Interviewer: Let's put the two sequences down first. The target is a tetratricopeptide repeat protein from Planktothrix, possibly one domain of it: MNSRLGLIALFTLLTSLTLTIPSPLLLGKKFERGNRVFAQTVTERKAEADRLFNQGIQQYTTSQYQAAIQSWETALNIYREIGDRNGEGNTLNNLGNAYYSLGQYQKAIEFYQQSLT
The binder is an antibody Fv, heavy chain (H:) and light chain (L:), each numbered straight through from its first residue: VH: QVKLQQSGAEFVKAGASVKLSCKTSGYDINLQVIHWVKQSPGQGLEWIGEILPIADKKNYNQKFKGKATLTVDKSSSTAYMHLNSLTSEDSAVYYCTSTYGDEESWGQGTTVTVSS VL: DIELTQSPLSLPVSLGDQASISCTSSQSLLLSNGKSSLHWYLQKPGQSPKLLIYTESNRASGVPDRFSGSGSGTDFTLKISRVEAADLGIYFCSQSYKLPFTFGGGTKLEIK

A model of the two together, with the target as the first chain:
Amino acid sequence: MNSRLGLIALFTLLTSLTLTIPSPLLLGKKFERGNRVFAQTVTERKAEADRLFNQGIQQYTTSQYQAAIQSWETALNIYREIGDRNGEGNTLNNLGNAYYSLGQYQKAIEFYQQSLT
Amino acid sequence: QVKLQQSGAEFVKAGASVKLSCKTSGYDINLQVIHWVKQSPGQGLEWIGEILPIADKKNYNQKFKGKATLTVDKSSSTAYMHLNSLTSEDSAVYYCTSTYGDEESWGQGTTVTVSS
Amino acid sequence: DIELTQSPLSLPVSLGDQASISCTSSQSLLLSNGKSSLHWYLQKPGQSPKLLIYTESNRASGVPDRFSGSGSGTDFTLKISRVEAADLGIYFCSQSYKLPFTFGGGTKLEIK
């Protein structure tokens, strides 16, 4: 691959995002069966994703592209977890922009493709 | 593999403009990065700029800002380079190139000859 | 801009010889993975340039293993272990470490 900075992205370990979260089974039925508890959890997760999304924007506009990628990858995981398709799409496009700014064009294309679906 | 077919030779007067074309085939142009390169007699190779069609992202060599404009028509899978205000220093062979995955392809080149 | 200086400018050889072409960068091209963003092209007479080696040492698809690249962040070498007639032409190094991308001035590989 003839990416000008493609090898730098490989050291950011983009393939290593394994979430270690407590199993719901180990917590028993701590998630209340009522919709009110579930809705509060989703609301808190969305607020965190939005915070990380905005943090990534601040990092990107100050040319902190690797930090922006870390913030946006975390935000992306949360948006996918809660089914927020608008947040997912916007975050994917911004990841494309960050990788483009790093000169990692093949990675950028991959994220842009995902954002269009 | 991507194939690139460039437009024919241009013979123009100083002060004129030209628009060079680079038609791609074989793969979706949205998966490619298109570069333009100038080869002057005795001056070797100069990178003019690039375009990423999927997101309409462009980068230019500062030397060519104001001289060259890069565009893509996705429906015809064709990249274009517009050169304005031509001088004899713009006389050269102009190549388009495509990066697709780990493959790189070059067009055959278009000769531009600028007369005074 | 990053300047790339090639030597020699002309390299006369006999078929079957080993050839060695140098490219020196005005600044380090070293990526965080220990490899450099330095590439090699061959332009045969009447043809467009063709990628031979990317990222210091990786052969492009279809390039024979008699071509090898090596380097140290600023100093790079292309070696051809047994020159064939198809190898004749002008060799360029290029960098994609920093915009604008730049090319070396070329080394002409030709028959003695």
Where do they meet?

Designer: On two surfaces of the target. One is helical, with Asn97, Tyr100, Tyr105, Ile109, Tyr112, Gln113 and Leu116. The other is the loop-like N-terminal stretch from Asn2 to Leu14, mostly greasy. At the start, the heavy chain's first two CDRs cover the helices, while L:Leu99 rests on the target's Arg4. Every structure and every outcome we discuss is a model's calculation, not a laboratory measurement.

Interviewer: The starting design is the first incumbent. Hypothetically, would H:Lys58Val, H:Asp102Ser, L:Tyr54Trp and L:Thr55Tyr together make it worse at binding the target or better?

Designer: Much worse, by prediction. Beforehand, H:Lys58 in CDR-H2 only grazes the target's Tyr100, and the other three have no lasting contact. The variant yields no trustworthy complex, so the contacts don't explain the drop, and no single substitution can be blamed. The incumbent stays.

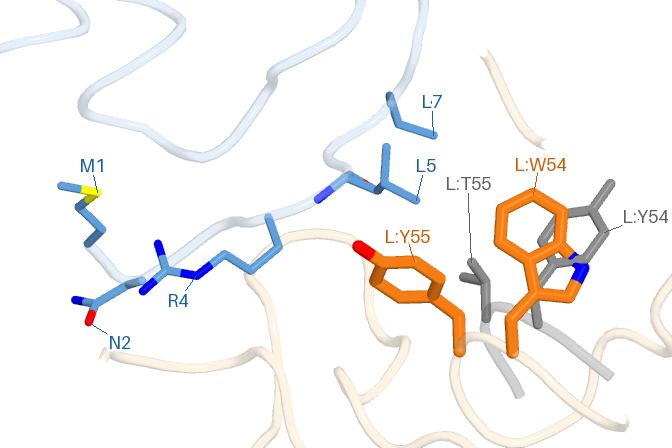
L:Thr55Tyr and L:Tyr54Trp near the target's Asn2, Arg4, Leu5 and Leu7, with old side chains gray, new ones orange and target residues blue. In every panel, a dashed line is a polar contact in that particular model; the text counts only contacts that most of the models share.

Interviewer: Is H:Gly101Glu likely to make the binder stickier toward the target?

Designer: No, the predicted stickiness is about unchanged. This CDR-H3 position lightly touches the target's Gln106 with either residue. The pose moves a little and L:Leu51 gains packing on the target's Gly6, but that brings no clear benefit. The likely reason is that the side chain sits at the margin, where a new charge matters little. It isn't carried forward.

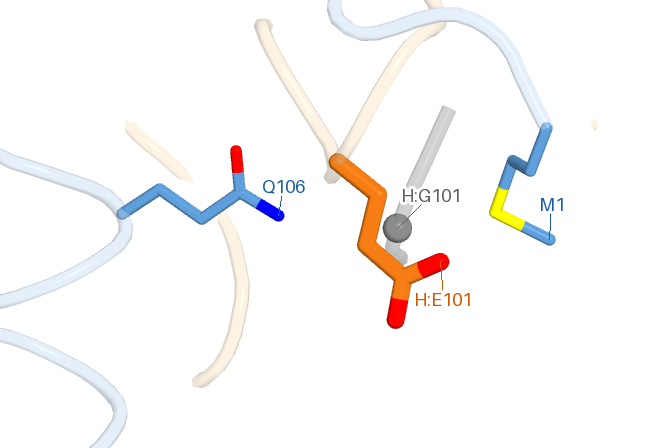
H:Gly101Glu beside the target's Gln106 and Met1.

Interviewer: True or false: with H:Ala55Gly, the binder no longer binds the target as well as the incumbent.

Designer: False; it is predicted to bind better, and the glycine is kept. In CDR-H2, H:Ala55 packs against the target's Tyr112, and glycine merely brushes it. H:Ile54 also loses its packing on the target's Ile109, while H:Lys57 gains packing on Asn97. Perhaps the smaller residue gives its neighbours room to resettle, though the contacts alone don't settle it.

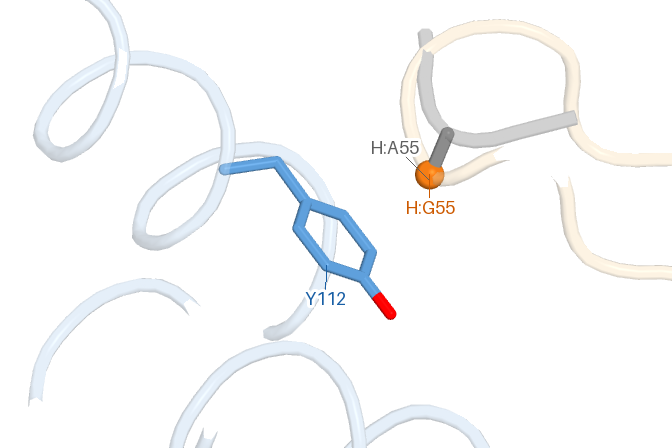
H:Ala55Gly facing the target's Tyr112.

Interviewer: Predict the outcome of H:Leu31His, H:Val33Tyr, H:Leu52Phe and H:Asn59Ser, made together, on complex formation with the target.

Designer: Complex formation is predicted to be strongly disfavoured. All four positions are in use: H:Leu31 packs on the target's Gln113, H:Val33 on Tyr105, and H:Leu52 on Tyr100, Ile109 and Tyr112, while H:Asn59 packs on and hydrogen-bonds to Tyr100. With all four changed, no convincing pose emerges. Larger rings at 33 and 52 may crowd a surface already full of tyrosines, but the shares can't be separated. The incumbent stands.

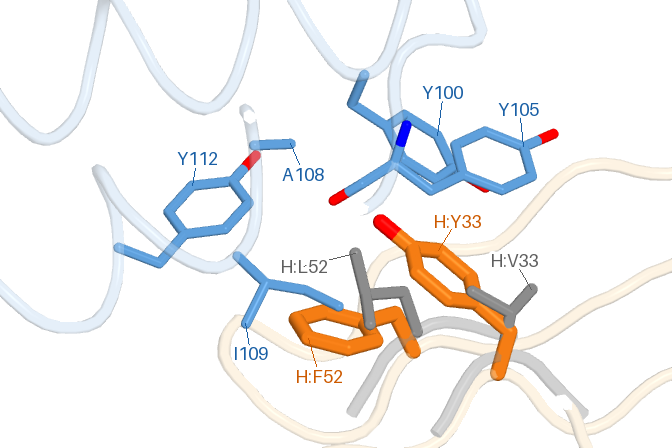
H:Val33Tyr and H:Leu52Phe laid onto the earlier pose, near the target's Tyr100, Tyr105, Ile109 and Tyr112.

Interviewer: If H:Lys57Met were adopted, would it be worth keeping for binding purposes?

Designer: Yes, predicted binding improves with it, so methionine joins H:Gly55 in the incumbent. In CDR-H2, H:Lys57 hydrogen-bonds to the target's Asn97 and packs on Asn97, Tyr100 and Tyr112. Methionine gives up the hydrogen bond and the Tyr112 contact but still packs on Asn97 and Tyr100. A plausible reason is that an uncharged, greasy chain suits the tyrosine's ring better than a charged one.

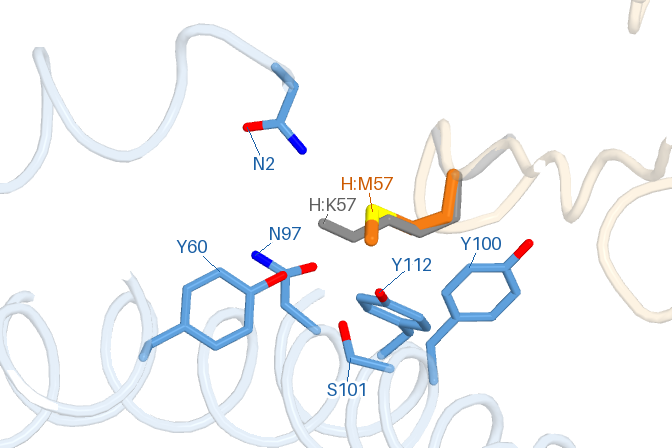
H:Lys57Met near the target's Asn97, Tyr100 and Tyr112, with the old binder laid onto the new pose.

Interviewer: Back to H:Gly101Glu, now on this improved background. Hypothetically, would it make the binder worse at binding the target or better?

Designer: Neither, by prediction; the two come out about level. Glutamate still only skims the target's Gln106, now with a light touch on Ala9. As the pose shifts, H:His35 and L:Phe103 pack on Leu7 and H:Thr99 on Ile8, yet these extra contacts bring no visible gain. The position again looks tolerant, and glycine stays.

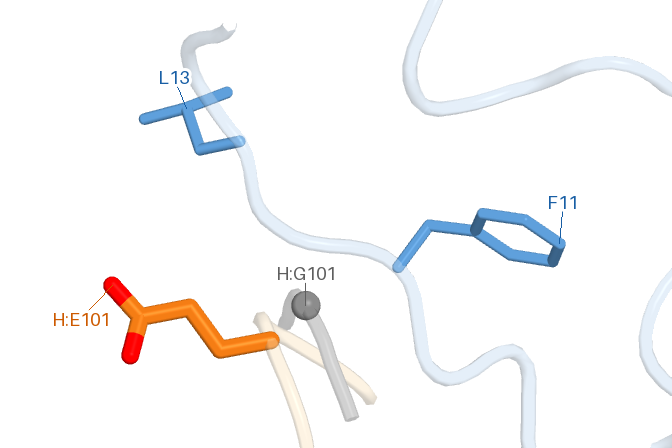
H:Gly101Glu with the target's Phe11 and Leu13, the old binder laid onto the new pose.

Interviewer: Is the set H:Leu52Tyr, H:Gly55Ile, H:Lys58Leu and H:Asn59Ile likely to make the binder stickier toward the target?

Designer: No, it is likely far less sticky, according to the model. H:Leu52 packs on the target's Tyr100, Ile109 and Tyr112, and H:Asn59 holds Tyr100 by packing and a hydrogen bond; H:Gly55 and H:Lys58 sit at the edge. The altered loop gives no reliable pose. Isoleucine at 59 has no side-chain group for hydrogen bonding, which may contribute, but four changes came together. None is kept.

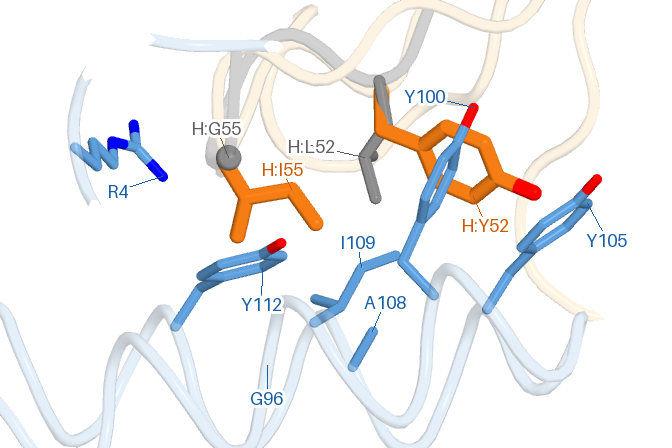
H:Leu52Tyr and H:Gly55Ile laid onto the earlier pose, near the target's Tyr100, Tyr105, Ile109 and Tyr112.

Interviewer: True or false: with L:Phe101Trp, the binder no longer binds the target as well as the incumbent.

Designer: True; it is predicted to bind less well. L:Phe101, in CDR-L3, lightly touches the target's Tyr105. Tryptophan keeps that and adds a faint touch on Leu7, while the pose shifts. Since no contact is lost here, the cause isn't visible; the larger ring may simply fit less comfortably. Phenylalanine stays.

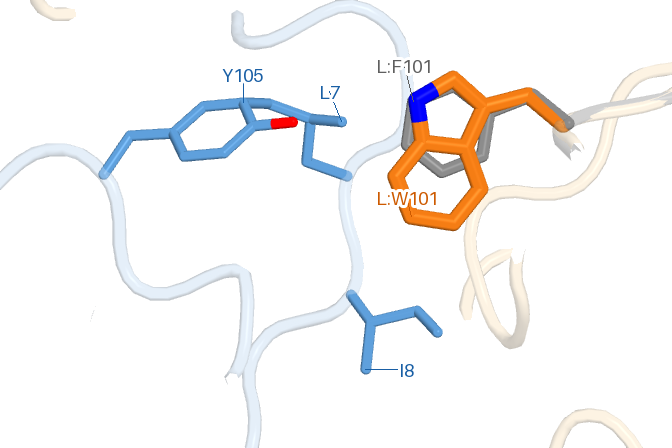
L:Phe101Trp near the target's Leu7, Ile8 and Tyr105, the old binder laid onto the new pose.

Interviewer: Predict the outcome of H:Leu31Glu, H:Val33Thr, H:Met57Phe and H:Gly101Ser, as one variant, on complex formation with the target.

Designer: It is predicted to be strongly disfavoured. The incumbent packs H:Leu31 on the target's Gln113, H:Val33 on Tyr105 and H:Met57 on Asn97 and Tyr100, with H:Gly101 only near Gln106. The variant has no dependable pose. Putting a charge at 31 and a more polar residue at 33 probably weakens greasy packing, but the test doesn't isolate either. The incumbent is unchanged.

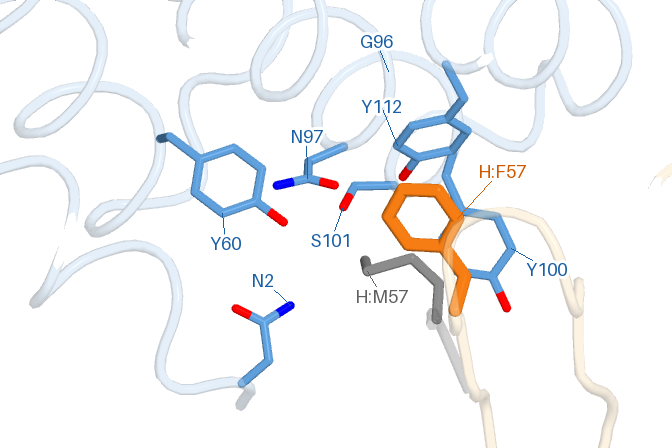
H:Met57Phe laid onto the earlier pose, near the target's Asn97, Tyr100 and Tyr112.

Interviewer: If H:Val33Pro, H:Glu50Asn, H:Lys58Gln and H:Gly101Arg were adopted, would they be worth keeping for binding purposes?

Designer: No, predicted binding declines sharply with them. H:Glu50 in CDR-H2 hydrogen-bonds to the target's Tyr100 and Tyr105, and H:Val33 packs on Tyr105. Nothing in the new model can be trusted as a pose. Asparagine is shorter and uncharged, so it may not replace glutamate's bonds, though its part in the loss is unproven. All four are dropped.

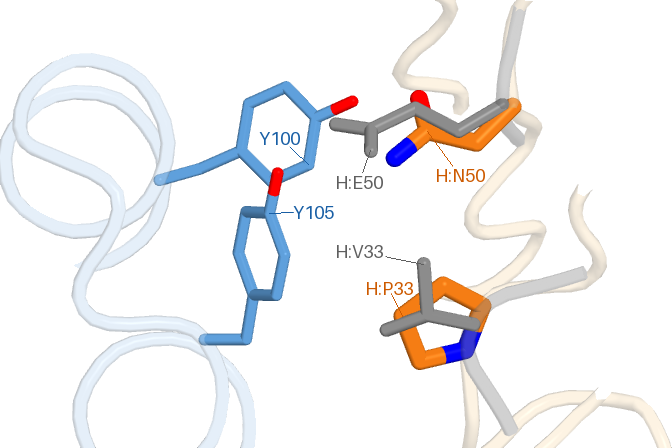
H:Glu50Asn and H:Val33Pro laid onto the earlier pose, near the target's Tyr100 and Tyr105.

Interviewer: A lone, conservative change next. Hypothetically, would H:Ile54Val make the binder worse at binding the target or better?

Designer: Worse, the model predicts. H:Ile54, in CDR-H2, packs on the target's Tyr112, Gln113 and Leu116. Valine keeps only Tyr112, and the binder adopts a different pose. Valine is one carbon smaller, which probably leaves too little greasy surface to reach all three. Isoleucine stays.

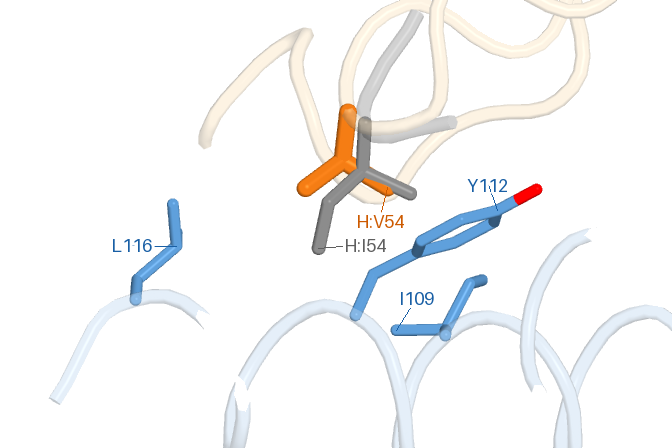
H:Ile54Val near the target's Ile109, Tyr112 and Leu116, the old binder laid onto the new pose.

Interviewer: Is the combination H:Leu52Arg, H:Gly55Asp, H:Gly101Tyr and L:Phe101Tyr likely to make the binder stickier toward the target?

Designer: No, it is predicted to be much less sticky. H:Leu52 is the busiest of the four, packed on the target's Tyr100, Ile109 and Tyr112; the others make only glancing contact. No believable complex results. Charge at 52 likely sits badly against that greasy, aromatic patch, but the blame remains shared. The incumbent holds.

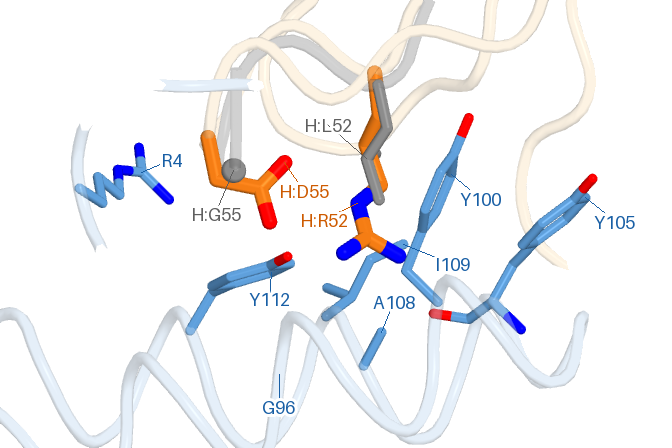
H:Leu52Arg and H:Gly55Asp laid onto the earlier pose, near the target's Tyr100, Ile109 and Tyr112.

Interviewer: Now four light-chain changes. True or false: with L:Ser32Asp, L:Ser37Ala, L:Tyr97Arg and L:Leu99Pro, the binder no longer binds the target as well as the incumbent.

Designer: False; it is predicted to bind better, and all four are carried forward. None of these CDR-L1 and CDR-L3 positions holds the target steadily beforehand. In the new, different pose, L:Pro99 packs on the target's Phe11, L:Arg97 brushes Phe11, L:Asp32 brushes Leu14, and L:Ala37 stays clear. Greasy proline against an aromatic ring is a reasonable partial explanation, but the gain belongs to the set.

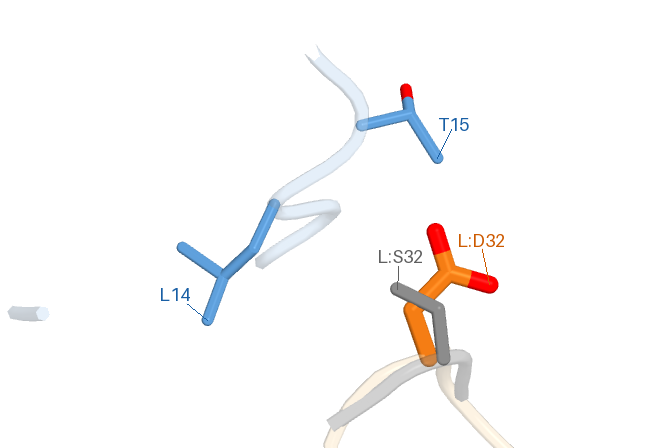
L:Ser32Asp near the target's Leu14 and Thr15, the old binder laid onto the new pose.

Interviewer: Predict the outcome of H:Thr99Val, L:Asp32Asn, L:Tyr54Ser and L:Ser96Ile, taken together, on complex formation with the target.

Designer: They are predicted to leave it about unaffected. L:Tyr54 packs on the target's Leu5, and serine loses that. The light touches of H:Thr99 on Ile8, L:Asp32 on Leu14 and L:Ser96 on Leu10 and Phe11 vanish too. These contacts may contribute little, or losses and gains may cancel within the set. The incumbent stays.

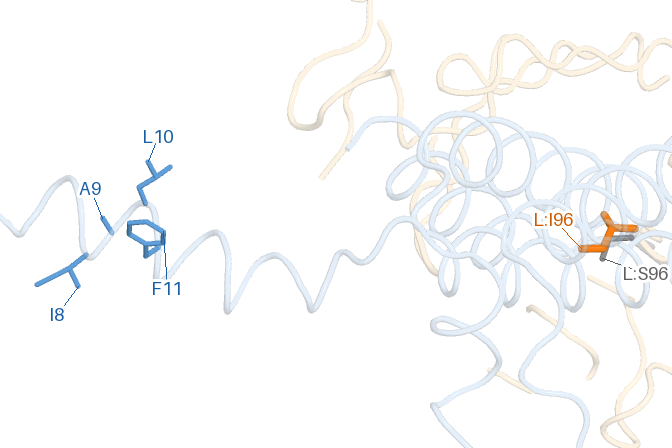
L:Ser96Ile near the target's Ile8, Ala9, Leu10 and Phe11.

Interviewer: If H:Glu103Thr were adopted, would it be worth keeping for binding purposes?

Designer: Not especially; predicted binding barely changes. In CDR-H3, H:Glu103 just reaches the target's Arg4, and threonine just reaches Asn2 instead. One weak, peripheral contact replaces another, which probably explains the tie. Glutamate remains.

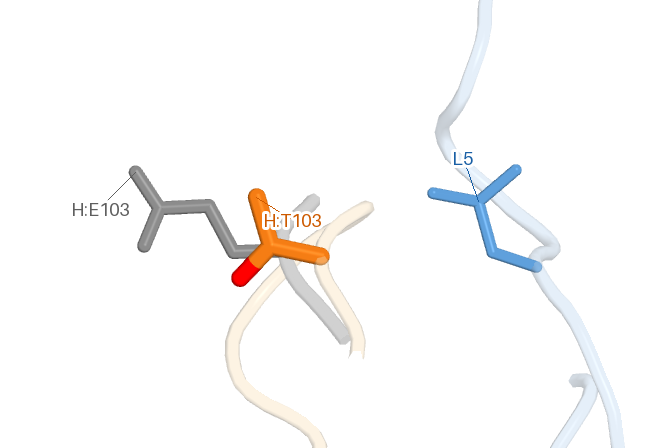
H:Glu103Thr beside the target's Leu5.

Interviewer: Hypothetically, would H:Leu31Asp, H:Asp102Ile, L:Arg97Lys and L:Phe101His together make the binder worse at binding the target or better?

Designer: Far worse, on the model's reckoning. Here a pose can be read, and it is a different one. H:Asp31 trades packing on the target's Gln113 for a hydrogen bond to it. H:Asp102 had packed on Arg4, and isoleucine has no steady contact. L:Phe101 leaves Phe11, its histidine replacement only brushing Tyr105, and L:Lys97 loses touch with Phe11. Losing the opposite charges at H:Asp102 and Arg4 may hurt, but the substitutions aren't separable. None is adopted.

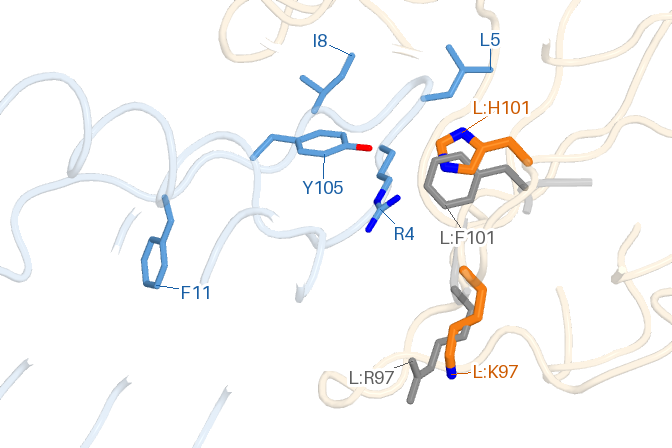
L:Phe101His and L:Arg97Lys near the target's Arg4, Ile8, Phe11 and Tyr105.

Interviewer: So which design finishes as the overall best?

Designer: The one carrying H:Ala55Gly, H:Lys57Met, L:Ser32Asp, L:Ser37Ala, L:Tyr97Arg and L:Leu99Pro. It is predicted to bind far better than the start, with moderate confidence in its interface: VH: QVKLQQSGAEFVKAGASVKLSCKTSGYDINLQVIHWVKQSPGQGLEWIGEILPIGDMKNYNQKFKGKATLTVDKSSSTAYMHLNSLTSEDSAVYYCTSTYGDEESWGQGTTVTVSS VL: DIELTQSPLSLPVSLGDQASISCTSSQSLLLDNGKSALHWYLQKPGQSPKLLIYTESNRASGVPDRFSGSGSGTDFTLKISRVEAADLGIYFCSQSRKPPFTFGGGTKLEIK

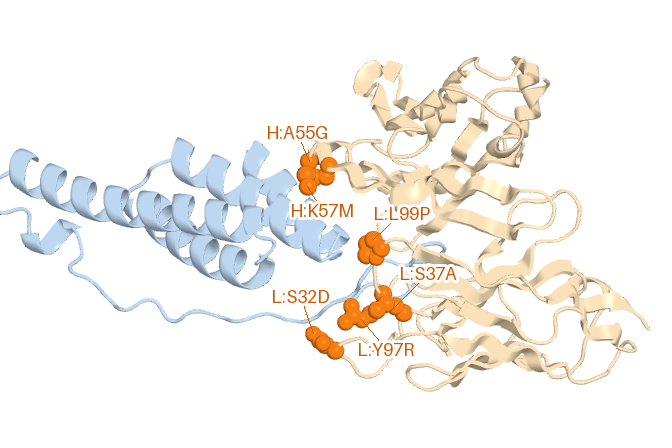
The whole final complex, target pale blue and binder pale orange, with the side chains that differ from the start as orange spheres.

Interviewer: What does this target want from a binder, then?

Designer: On the helices, the predictions favor compact, greasy side chains at H:31, H:33, H:52 and H:54, set against the target's Tyr100, Tyr105, Ile109, Tyr112, Gln113 and Leu116. Only H:Ile54 was tested alone, and even valine costs binding there. H:Glu50 hydrogen-bonds to Tyr100 and Tyr105, so an acid looks worth keeping. H:Asn59 now bonds to Tyr100 through its backbone, and its replacements failed only in company. Glycine at H:55 and methionine at H:57 are each supported by a single-substitution gain.

On the N-terminal stretch, the model favors greasy or aromatic light-chain residues: L:Tyr41 on Leu7, L:Leu51 on Gly6, and L:Pro99 and L:Phe101 on Phe11. Tryptophan at L:101 is predicted to be worse. H:Glu104 hydrogen-bonds to Leu7's backbone, and H:Asp102 suits the positive Arg4. L:Tyr54 packs on Leu5 but may be dispensable, while H:101 accepts glutamate without gain.

What to avoid is less certain: charge or extra bulk at H:31, H:33 and H:52 appears only in failing groups, so it's a caution, not a proven rule. The predictions also favor small steps, since most sets of four sank the binder, though one improved it.